The target is 2-amino-4-hydroxy-6-hydroxymethyldihydropteridine pyrophosphokinase from Puniceicoccales.

Target sequence: MSLKNAYIALGSNLGDRMSHLRASLNELEMSGKIRIEAVSPVYNNPAVGLGNVPDFLNAVACVQTSLSPQELLRRCLSVEAVLGRVRTGQPASRTIDLDLLLYEDVQLDTPSLQLPHPRIEQRDFVARPLMDIAPGLLISGKLIESILSAIPAGRMSLWAETLR

Starting minibinder sequence: MKTRAELLEALYEALLEFIEGAKEDGVEYFDPQDFRAFVRYKFLEDEDFDDYVDLVKLFAREVDRNSKEYTLEEVVEEFEEFLEEQR

This is the structural model for those sequences.
């Protein structure tokens, strides 16, 4: 199988958020079928709603993989399910979000998977990190720079720590 | 442990609570990431926590699939339909 480029959005808003983001990258690589090629800066993204809800940390990773799009999705879901299982002695799939954004130039629209991810053009916490690691990226014929410039600025800020 | 019906009712109430808070923050459009964060926070110590989170992630995927920006009012109808499908 040839290696394919894919982009995965990372999010965590509970507990040691940086540790969860780092663990998700390690877990993705565990099978040997996924290699992390680049990781964006991390952004703090304020949660909307009740004032005590913790903010998200968001980032995007570029990976190389031999997995198909559906296999990669299943791997992301598996990593979500595993992380947090042994953290502080409490099992849970509650500490990390992994979303498949792009897989090469593949276009898919199935009940379980849409590629490109339908929200890239609407979410600064996805588009900004994508711009950071892939500034020449084309998504359905649009440059990521153009996509990002069309998204209203949010309240997101650069986080001090990095993942890699 | 809650029954399926009780879980779905608790999630419905959670959405309504979330929407009230979002309105107070001046938010116009629903973002599934924010609701997921709220659900994680609200049910953190609930023994059914994973079931709540799994359902909300499934709903988030459905919302994202439609490519539409939902207002806070529109999402209530979508969630009601979603919950009915999950019974």
């Amino acid at each position: 199988m040839s290696l394919k480029n894919a982009y995965i959005a990372l999010g965590s808003n509970l507990g040691d958020r940086m540790s969860h983001l780092r663990a998700s990258l390690n877990e993705l690589e565990m099978s040997g079928k996924i290699r992390i090629e680049a990781v964006s800066p991390v952004y703090n993204n304020p949660a909307v709603g009740l004032g005590n809800v913790p903010d998200f940390l968001n980032a995007v990773a570029c990976v190389q993989t031999s997995l198909s799009p559906q296999e990669l999705l299943r791997r992301c879901l598996s990593v979500e399910a595993v992380l947090g299982r042994v953290r502080t002695g409490q099992p849970a799939s509650r500490t990390i979000d992994l979303d498949l954004l792009l897989y090469e130039d593949v276009q898919l629209d199935t009940p379980s998977l849409q590629l490109p991810h339908p929200r890239i053009e609407q979410r600064d916490f996805v588009a900004r990190p994508l711009m950071d690691i892939a500034p020449g990226l084309l998504i359905s014929g649009k440059l990521i720079e153009s996509i990002l410039s069309a998204i209203p600025a949010g309240r997101m800020s650069l986080w001090a720590e990095t993942l890699r | 442990m809650k029954t399926r019906a009780e879980l779905l009712e608790a999630l419905y109430e959670a959405l309504l609570e979330f929407i009230e808070g979002a309105k107070e923050d001046g938010v116009e459009y629903f973002d599934p990431q924010d609701f997921r964060a709220f659900v994680r926070y609200k049910f953190l110590e609930d023994e059914d926590f994973d079931d709540y989170v799994d359902l909300v992630k499934l709903f988030a995927r459905e919302v994202d699939r439609n490519s539409k920006e939902y207002t806070l009012e529109e999402v209530v109808e979508e969630f009601e339909e979603f919950l009915e499908e999950q019974r």

All structures and outcomes here are computed predictions, untested by experiment.

## Mutant 1

What A37->S/F49->T does to predicted binding is weaken it. In the starting design, binder A37 in helix 2 rests against target N13 and F56, and binder F49 in helix 3 against target R94. Both edits add polarity, but the mutant has no reliable placement on the target, so contacts cannot explain the loss.

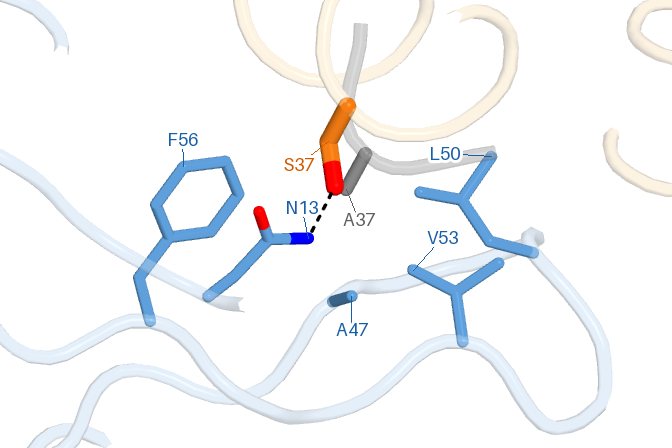
A37->S near target N13 and F56, with the old side chain gray, the new one orange and target residues blue. The close-ups each come from a single predicted structure, whose polar contacts are dashed; only those that persist from model to model count as bonds in the text.

## Mutant 2

Looking at D25->E/Q33->R/F49->T, the predicted binding verdict is neutral. In helix 1, E25 loses the hydrogen bond to target G49's backbone. In helix 2, R33 still lies against target F56 and F125 but trades a hydrogen bond to N58 for one to P46's backbone. T49 shifts to target S93. Its tolerance here casts suspicion on S37 in mutant 1, without proving it responsible.

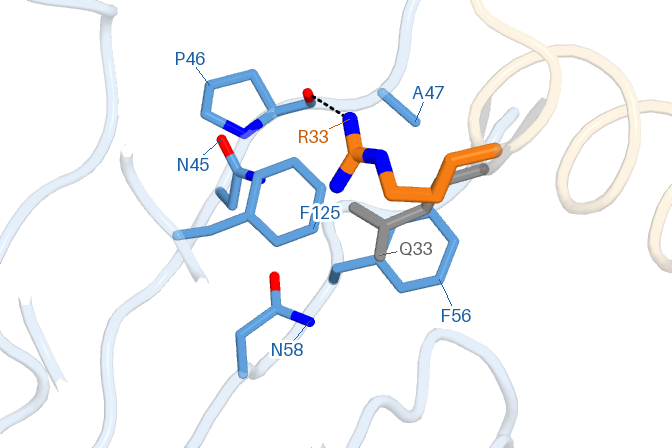
Q33->R with target P46, F56, N58 and F125.

## Mutant 3

Checked in silico, D31->E/L44->E looks like a binder upgrade. Both positions lie in loops. The longer E31 keeps the salt bridge to target R123 and also reaches F125, while E44 keeps target L14 and adds P91. Extra reach may help, though neither edit is tested alone. This becomes the working design.

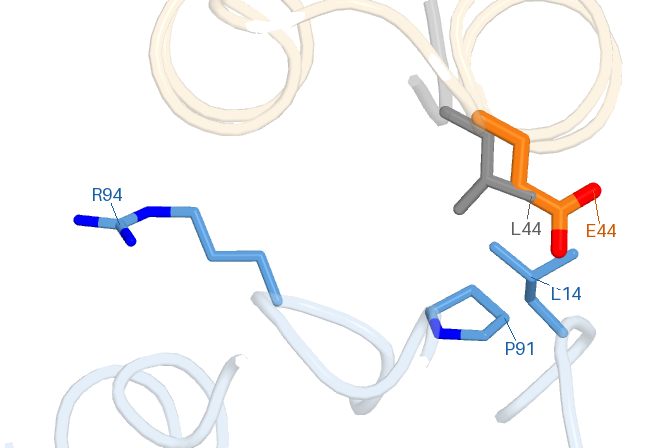
L44->E with target L14, P91 and R94.

## Mutant 4

When R40->H/R65->F is introduced, the predicted complex is much weaker, with no dependable binding mode. In the working design, R40 in helix 2 hydrogen-bonds to target N13 and R94's backbone and forms a salt bridge with D97. R65 in helix 3 contacts target Q114. Histidine is shorter and mostly uncharged, so it probably cannot replace R40's network.

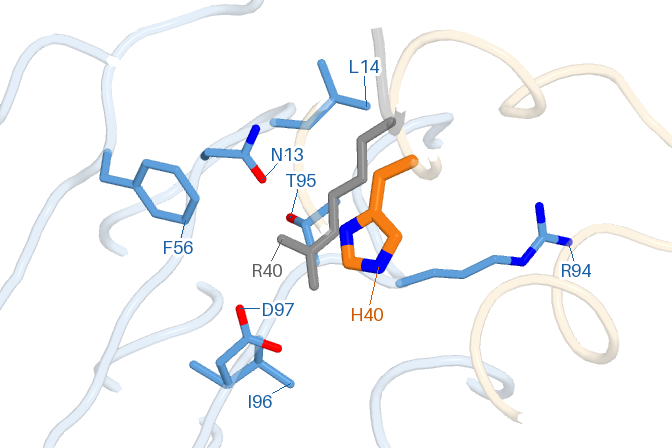
R40->H with target N13, R94 and D97.

## Mutant 5

What D25->L/P32->E does to modelled binding is weaken it. Leucine cannot accept the hydrogen bond from target G49's backbone and only grazes that loop. E32, in helix 2, gains a salt bridge to target R123, but an added charge pair does not guarantee a better interface.

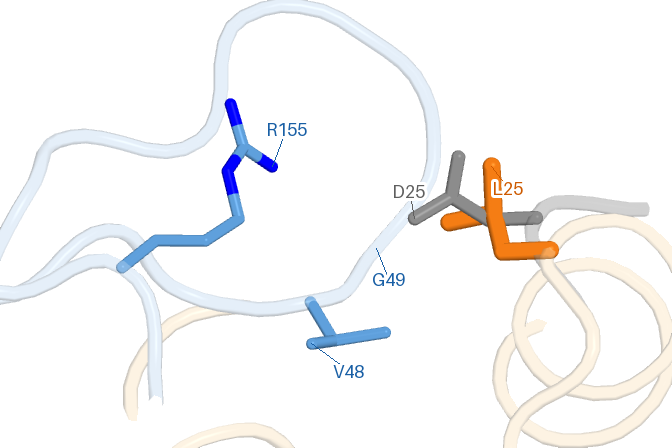
D25->L with target V48 and G49.

## Mutant 6

Looking at A37->Q/R65->Y, the computed verdict is unfavorable. Q37 reaches further, to target A47, V53 and P54, and Y65 spreads over target P111 through Q114 and P118. Meanwhile, binder R40 and D54 lose their polar links to target R94. The bulkier residues may be displacing more useful interactions.

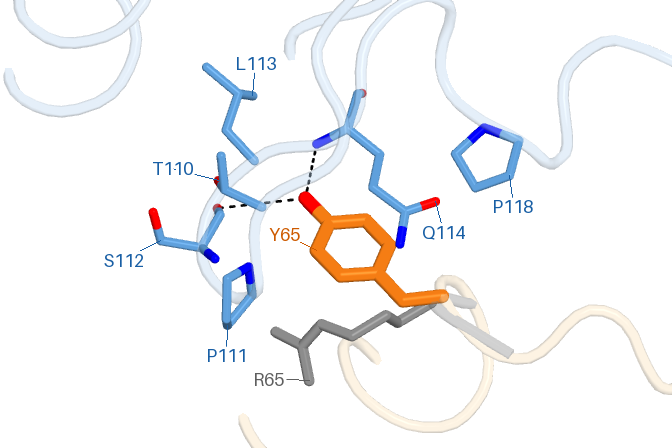
R65->Y with target P111, L113, Q114 and P118.

## Mutant 7

Checked in silico, R40->I/R65->H/S67->M looks like a major downgrade. I40 touches target L14 and T95 but cannot make arginine's bonds to N13, R94 and D97, a plausible cause. H65 stays with target Q114, and M67, in the loop after helix 3, settles against target P118.

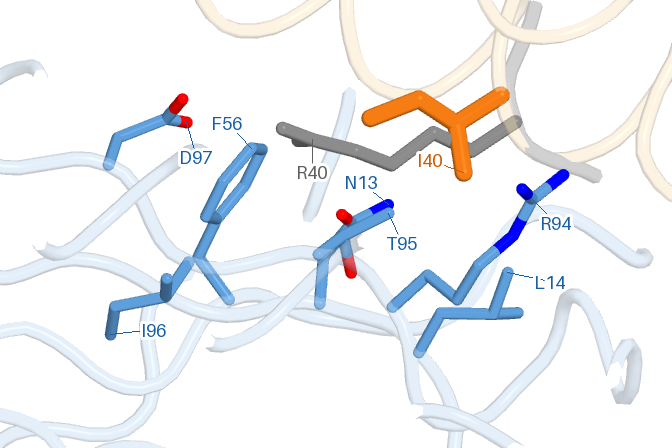
R40->I with target N13, L14, T95 and D97.

## Mutant 8

When Q33->N/D50->P/R65->W is introduced, the modelled complex is weaker. The shorter N33 loses the hydrogen bond to target N58 and scarcely reaches F56 and F125. P50 gives up the salt bridge from helix 3 to target R94, and binder R40 and D54 lose their bonds to it too. W65 covers much the same surface as tyrosine did, without rescuing the mutant.

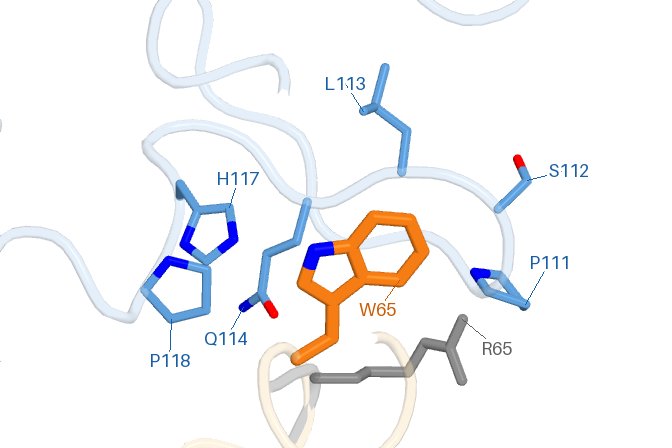
R65->W with target P111, L113, Q114 and P118.

## Mutant 9

What V53->E/S67->V does to predicted binding is reduce it. E53, in helix 3, lies against target R94 as valine did, without forming a salt bridge, and V67 remains peripheral. Binder K57 loses its salt bridge to target D97, perhaps because the new acid nearby competes for the lysine.

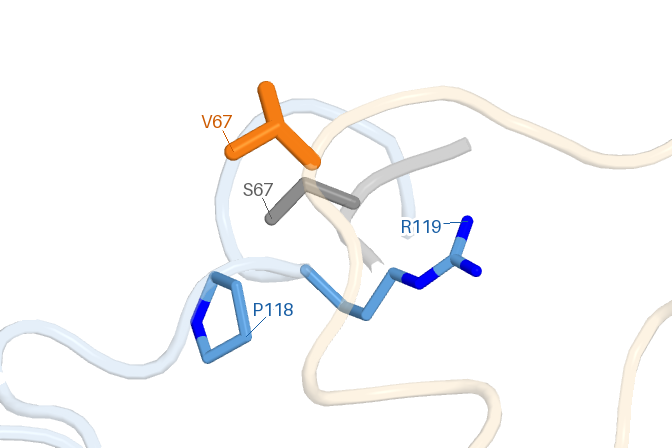
S67->V with target P118 and R119.

## Mutant 10

Looking at E44->K/E69->I, the predicted verdict is favorable. K44 keeps target L14 but releases P91. In the loop after helix 3, I69 rests on target Q122, which glutamate only brushed. Binder F18 also meets target V48, and binder A37's backbone bonds to target N13. Closer seating may explain the gain, and both edits enter the working design.

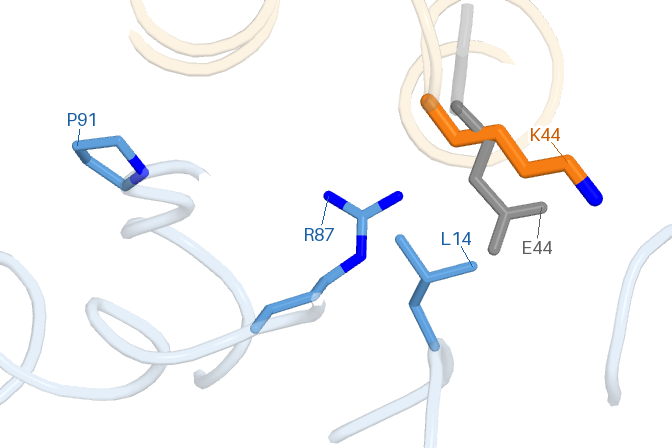
E44->K with target L14, R87 and P91.

## Mutant 11

Checked in silico, F38->Y/D64->Q looks like a downgrade. In helix 2, Y38 moves from target L50 to V53. In helix 3, D64 forms salt bridges with target R119 and R123 and touches H117. Neutral Q64 keeps only contact with R119 and a hydrogen bond to R123, probably a poor exchange at this basic patch.

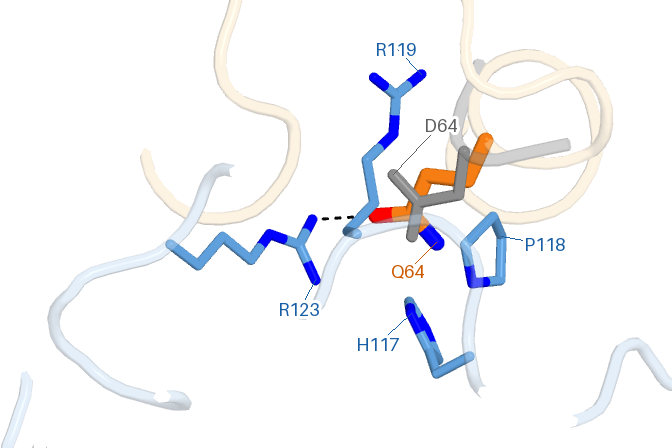
D64->Q with target H117, R119 and R123.

## Mutant 12

When Q33->M/D64->E is introduced, the predicted complex is far weaker. M33 retains target F56 and F125 but loses the hydrogen bond to N58. E64 keeps the salt bridge to target R123, yet loses the one to R119 and the contact with H117. Length may matter here as well as charge.

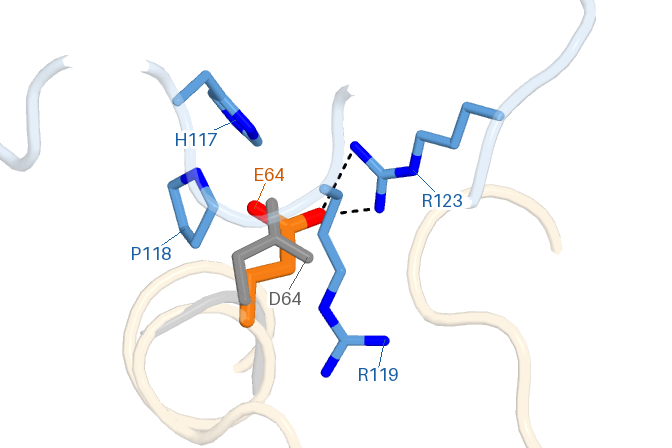
D64->E with target H117, R119 and R123.

## Mutant 13

What F18->Y/K44->Y/D64->G does to computed binding is weaken it sharply. Y18, in helix 1, slips away from target V48, while Y44 still meets target L14. Glycine has no side chain to pair with target R119 or R123, which again points to the value of D64.

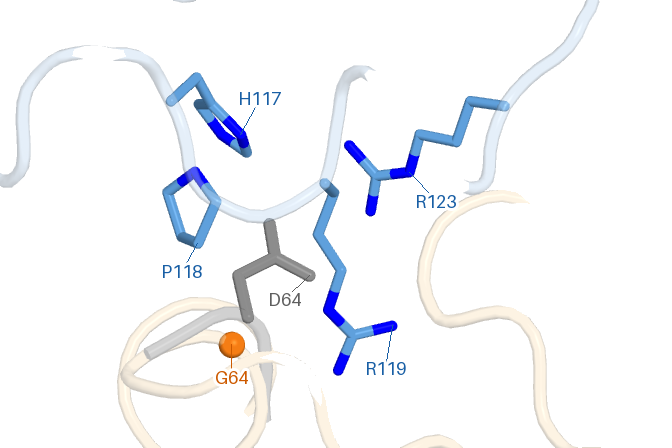
D64->G with target H117, R119 and R123.

## Mutant 14

Looking at F38->L/Y41->D/K44->E, the predicted verdict is strongly unfavorable, and no trustworthy placement emerges. The working design sets F38 against target L50, and Y41, also in helix 2, against target N52, V53 and P54. Since E44 was acceptable earlier, losing these aromatic rings is the likelier problem.

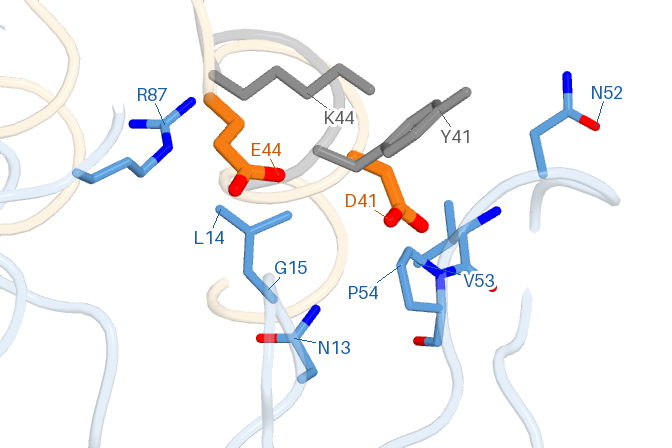
Y41->D/K44->E, overlaid on the earlier design's pose, with target L14, N52, V53 and P54.

## Mutant 15

Checked in silico, F18->M/E31->D looks like a downgrade. M18 moves from target V48 to L50, and binder V27 also leaves V48. D31 keeps the salt bridge to target R123 but falls short of F125. This agrees with mutant 3 in favoring glutamate, though M18 may share the blame.

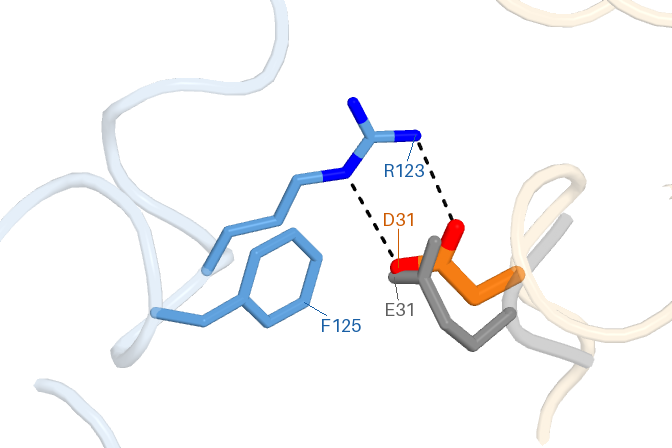
E31->D with target R123 and F125.

## Mutant 16

When Q33->N/A37->N/R40->H is introduced, the modelled complex is much weaker. N33 lets go of target F56 and N58, while N37 adds a hydrogen bond to target P54's backbone. H40 turns to target L14 and T95, abandoning N13, R94 and D97. Once more, new contacts do not seem to replace the arginine's.

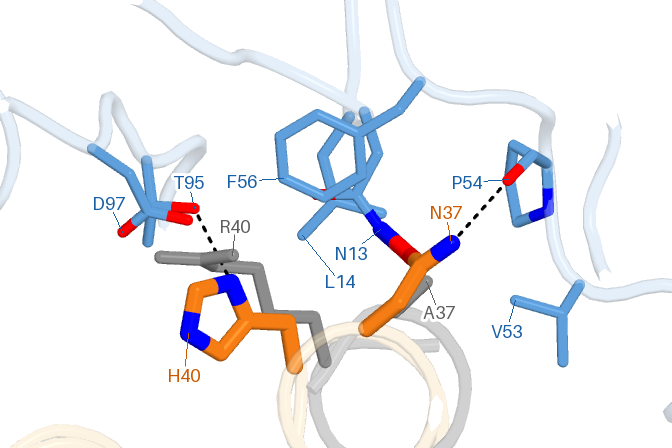
A37->N/R40->H with target N13, P54, T95 and D97.

## Mutant 17

What A37->G/K44->E/D50->N does to predicted binding is strengthen it. G37 sheds alanine's side-chain contacts but keeps the backbone hydrogen bond to target N13, and E44 stays on target L14. N50 exchanges a hydrogen bond to target S93 for bonds to the backbones of A92 and R94. Its amide can both donate and accept, which may suit this loop, although no edit is isolated. All three join the working design.

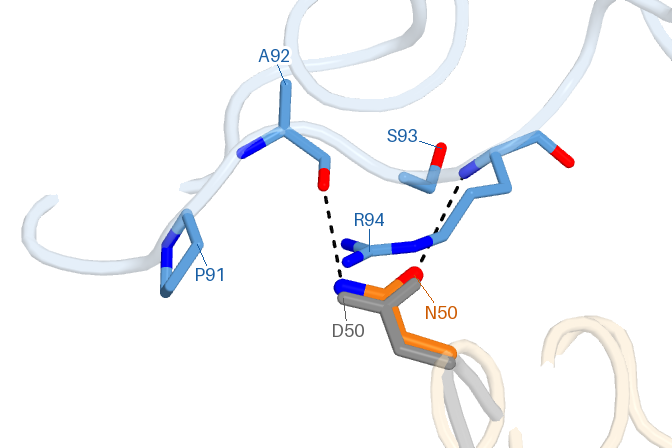
D50->N with target A92, S93 and R94.

## Mutant 18

Looking at D25->G/Y41->L, the computed verdict is unfavorable. G25 loses the hydrogen bond to target G49, and L41 keeps target N52 and P54 but misses V53. Binder F18 and V27 also leave target V48, suggesting a looser hold on this loop.

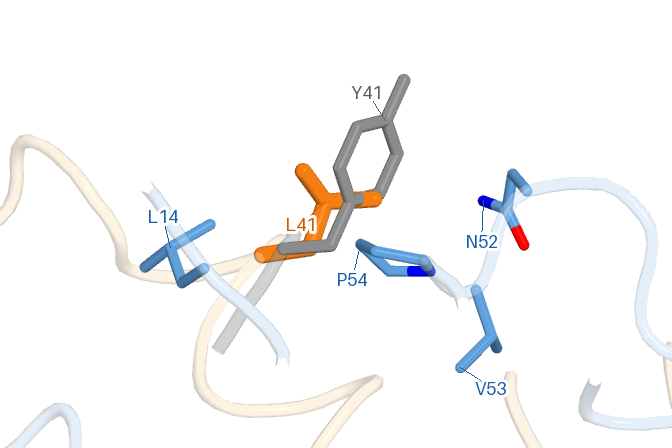
Y41->L with target N52, V53 and P54.

## What the target wants

The best design is mutant 17, predicted to bind far better than the start, with a confidently modelled interface. It carries D31->E/A37->G/L44->E/D50->N/E69->I.

Final sequence: MKTRAELLEALYEALLEFIEGAKEDGVEYFEPQDFRGFVRYKFEEDEDFNDYVDLVKLFAREVDRNSKIYTLEEVVEEFEEFLEEQR

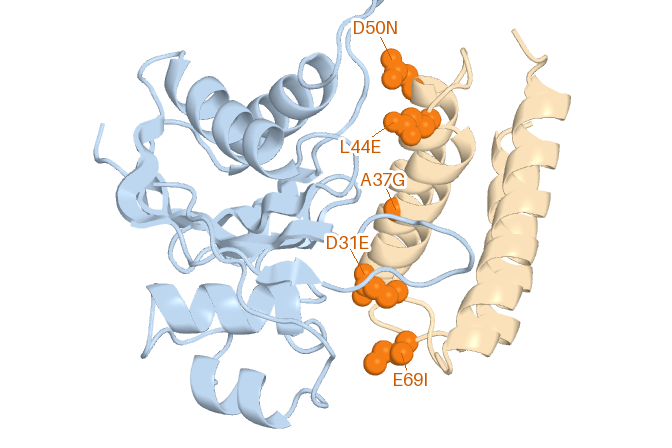
The final complex, with the target pale blue, the binder pale orange and side chains that differ from the start as orange spheres.

Edits always came in groups, so preferences at single positions are inferences. The predictions favor precisely placed charges: binder R40 at target D97 and R94's backbone, D64 at target R119 and R123, and E31 at target R123 and F125. Every mutant replacing R40 or D64 fares worse. Binder R36 and K57, never edited, also pair with target D97.

Along the target's loop from V48 to P54, the predictions favor aromatic F18 and Y41, with D25 accepting a backbone hydrogen bond. Binder position 33 seems to need a long polar side chain across target F56 and F125, and position 37 a tiny residue beside target N13. Binder N50 suits the target's backbone around R94, I69 offers a nonpolar contact to target Q122, and position 44 accepts either charge.

The predictions discourage enlarging position 37, shortening 33, replacing Y41 and swapping R65 for an aromatic ring. Broader contact does not appear to pay when established salt bridges and hydrogen bonds are lost along the way.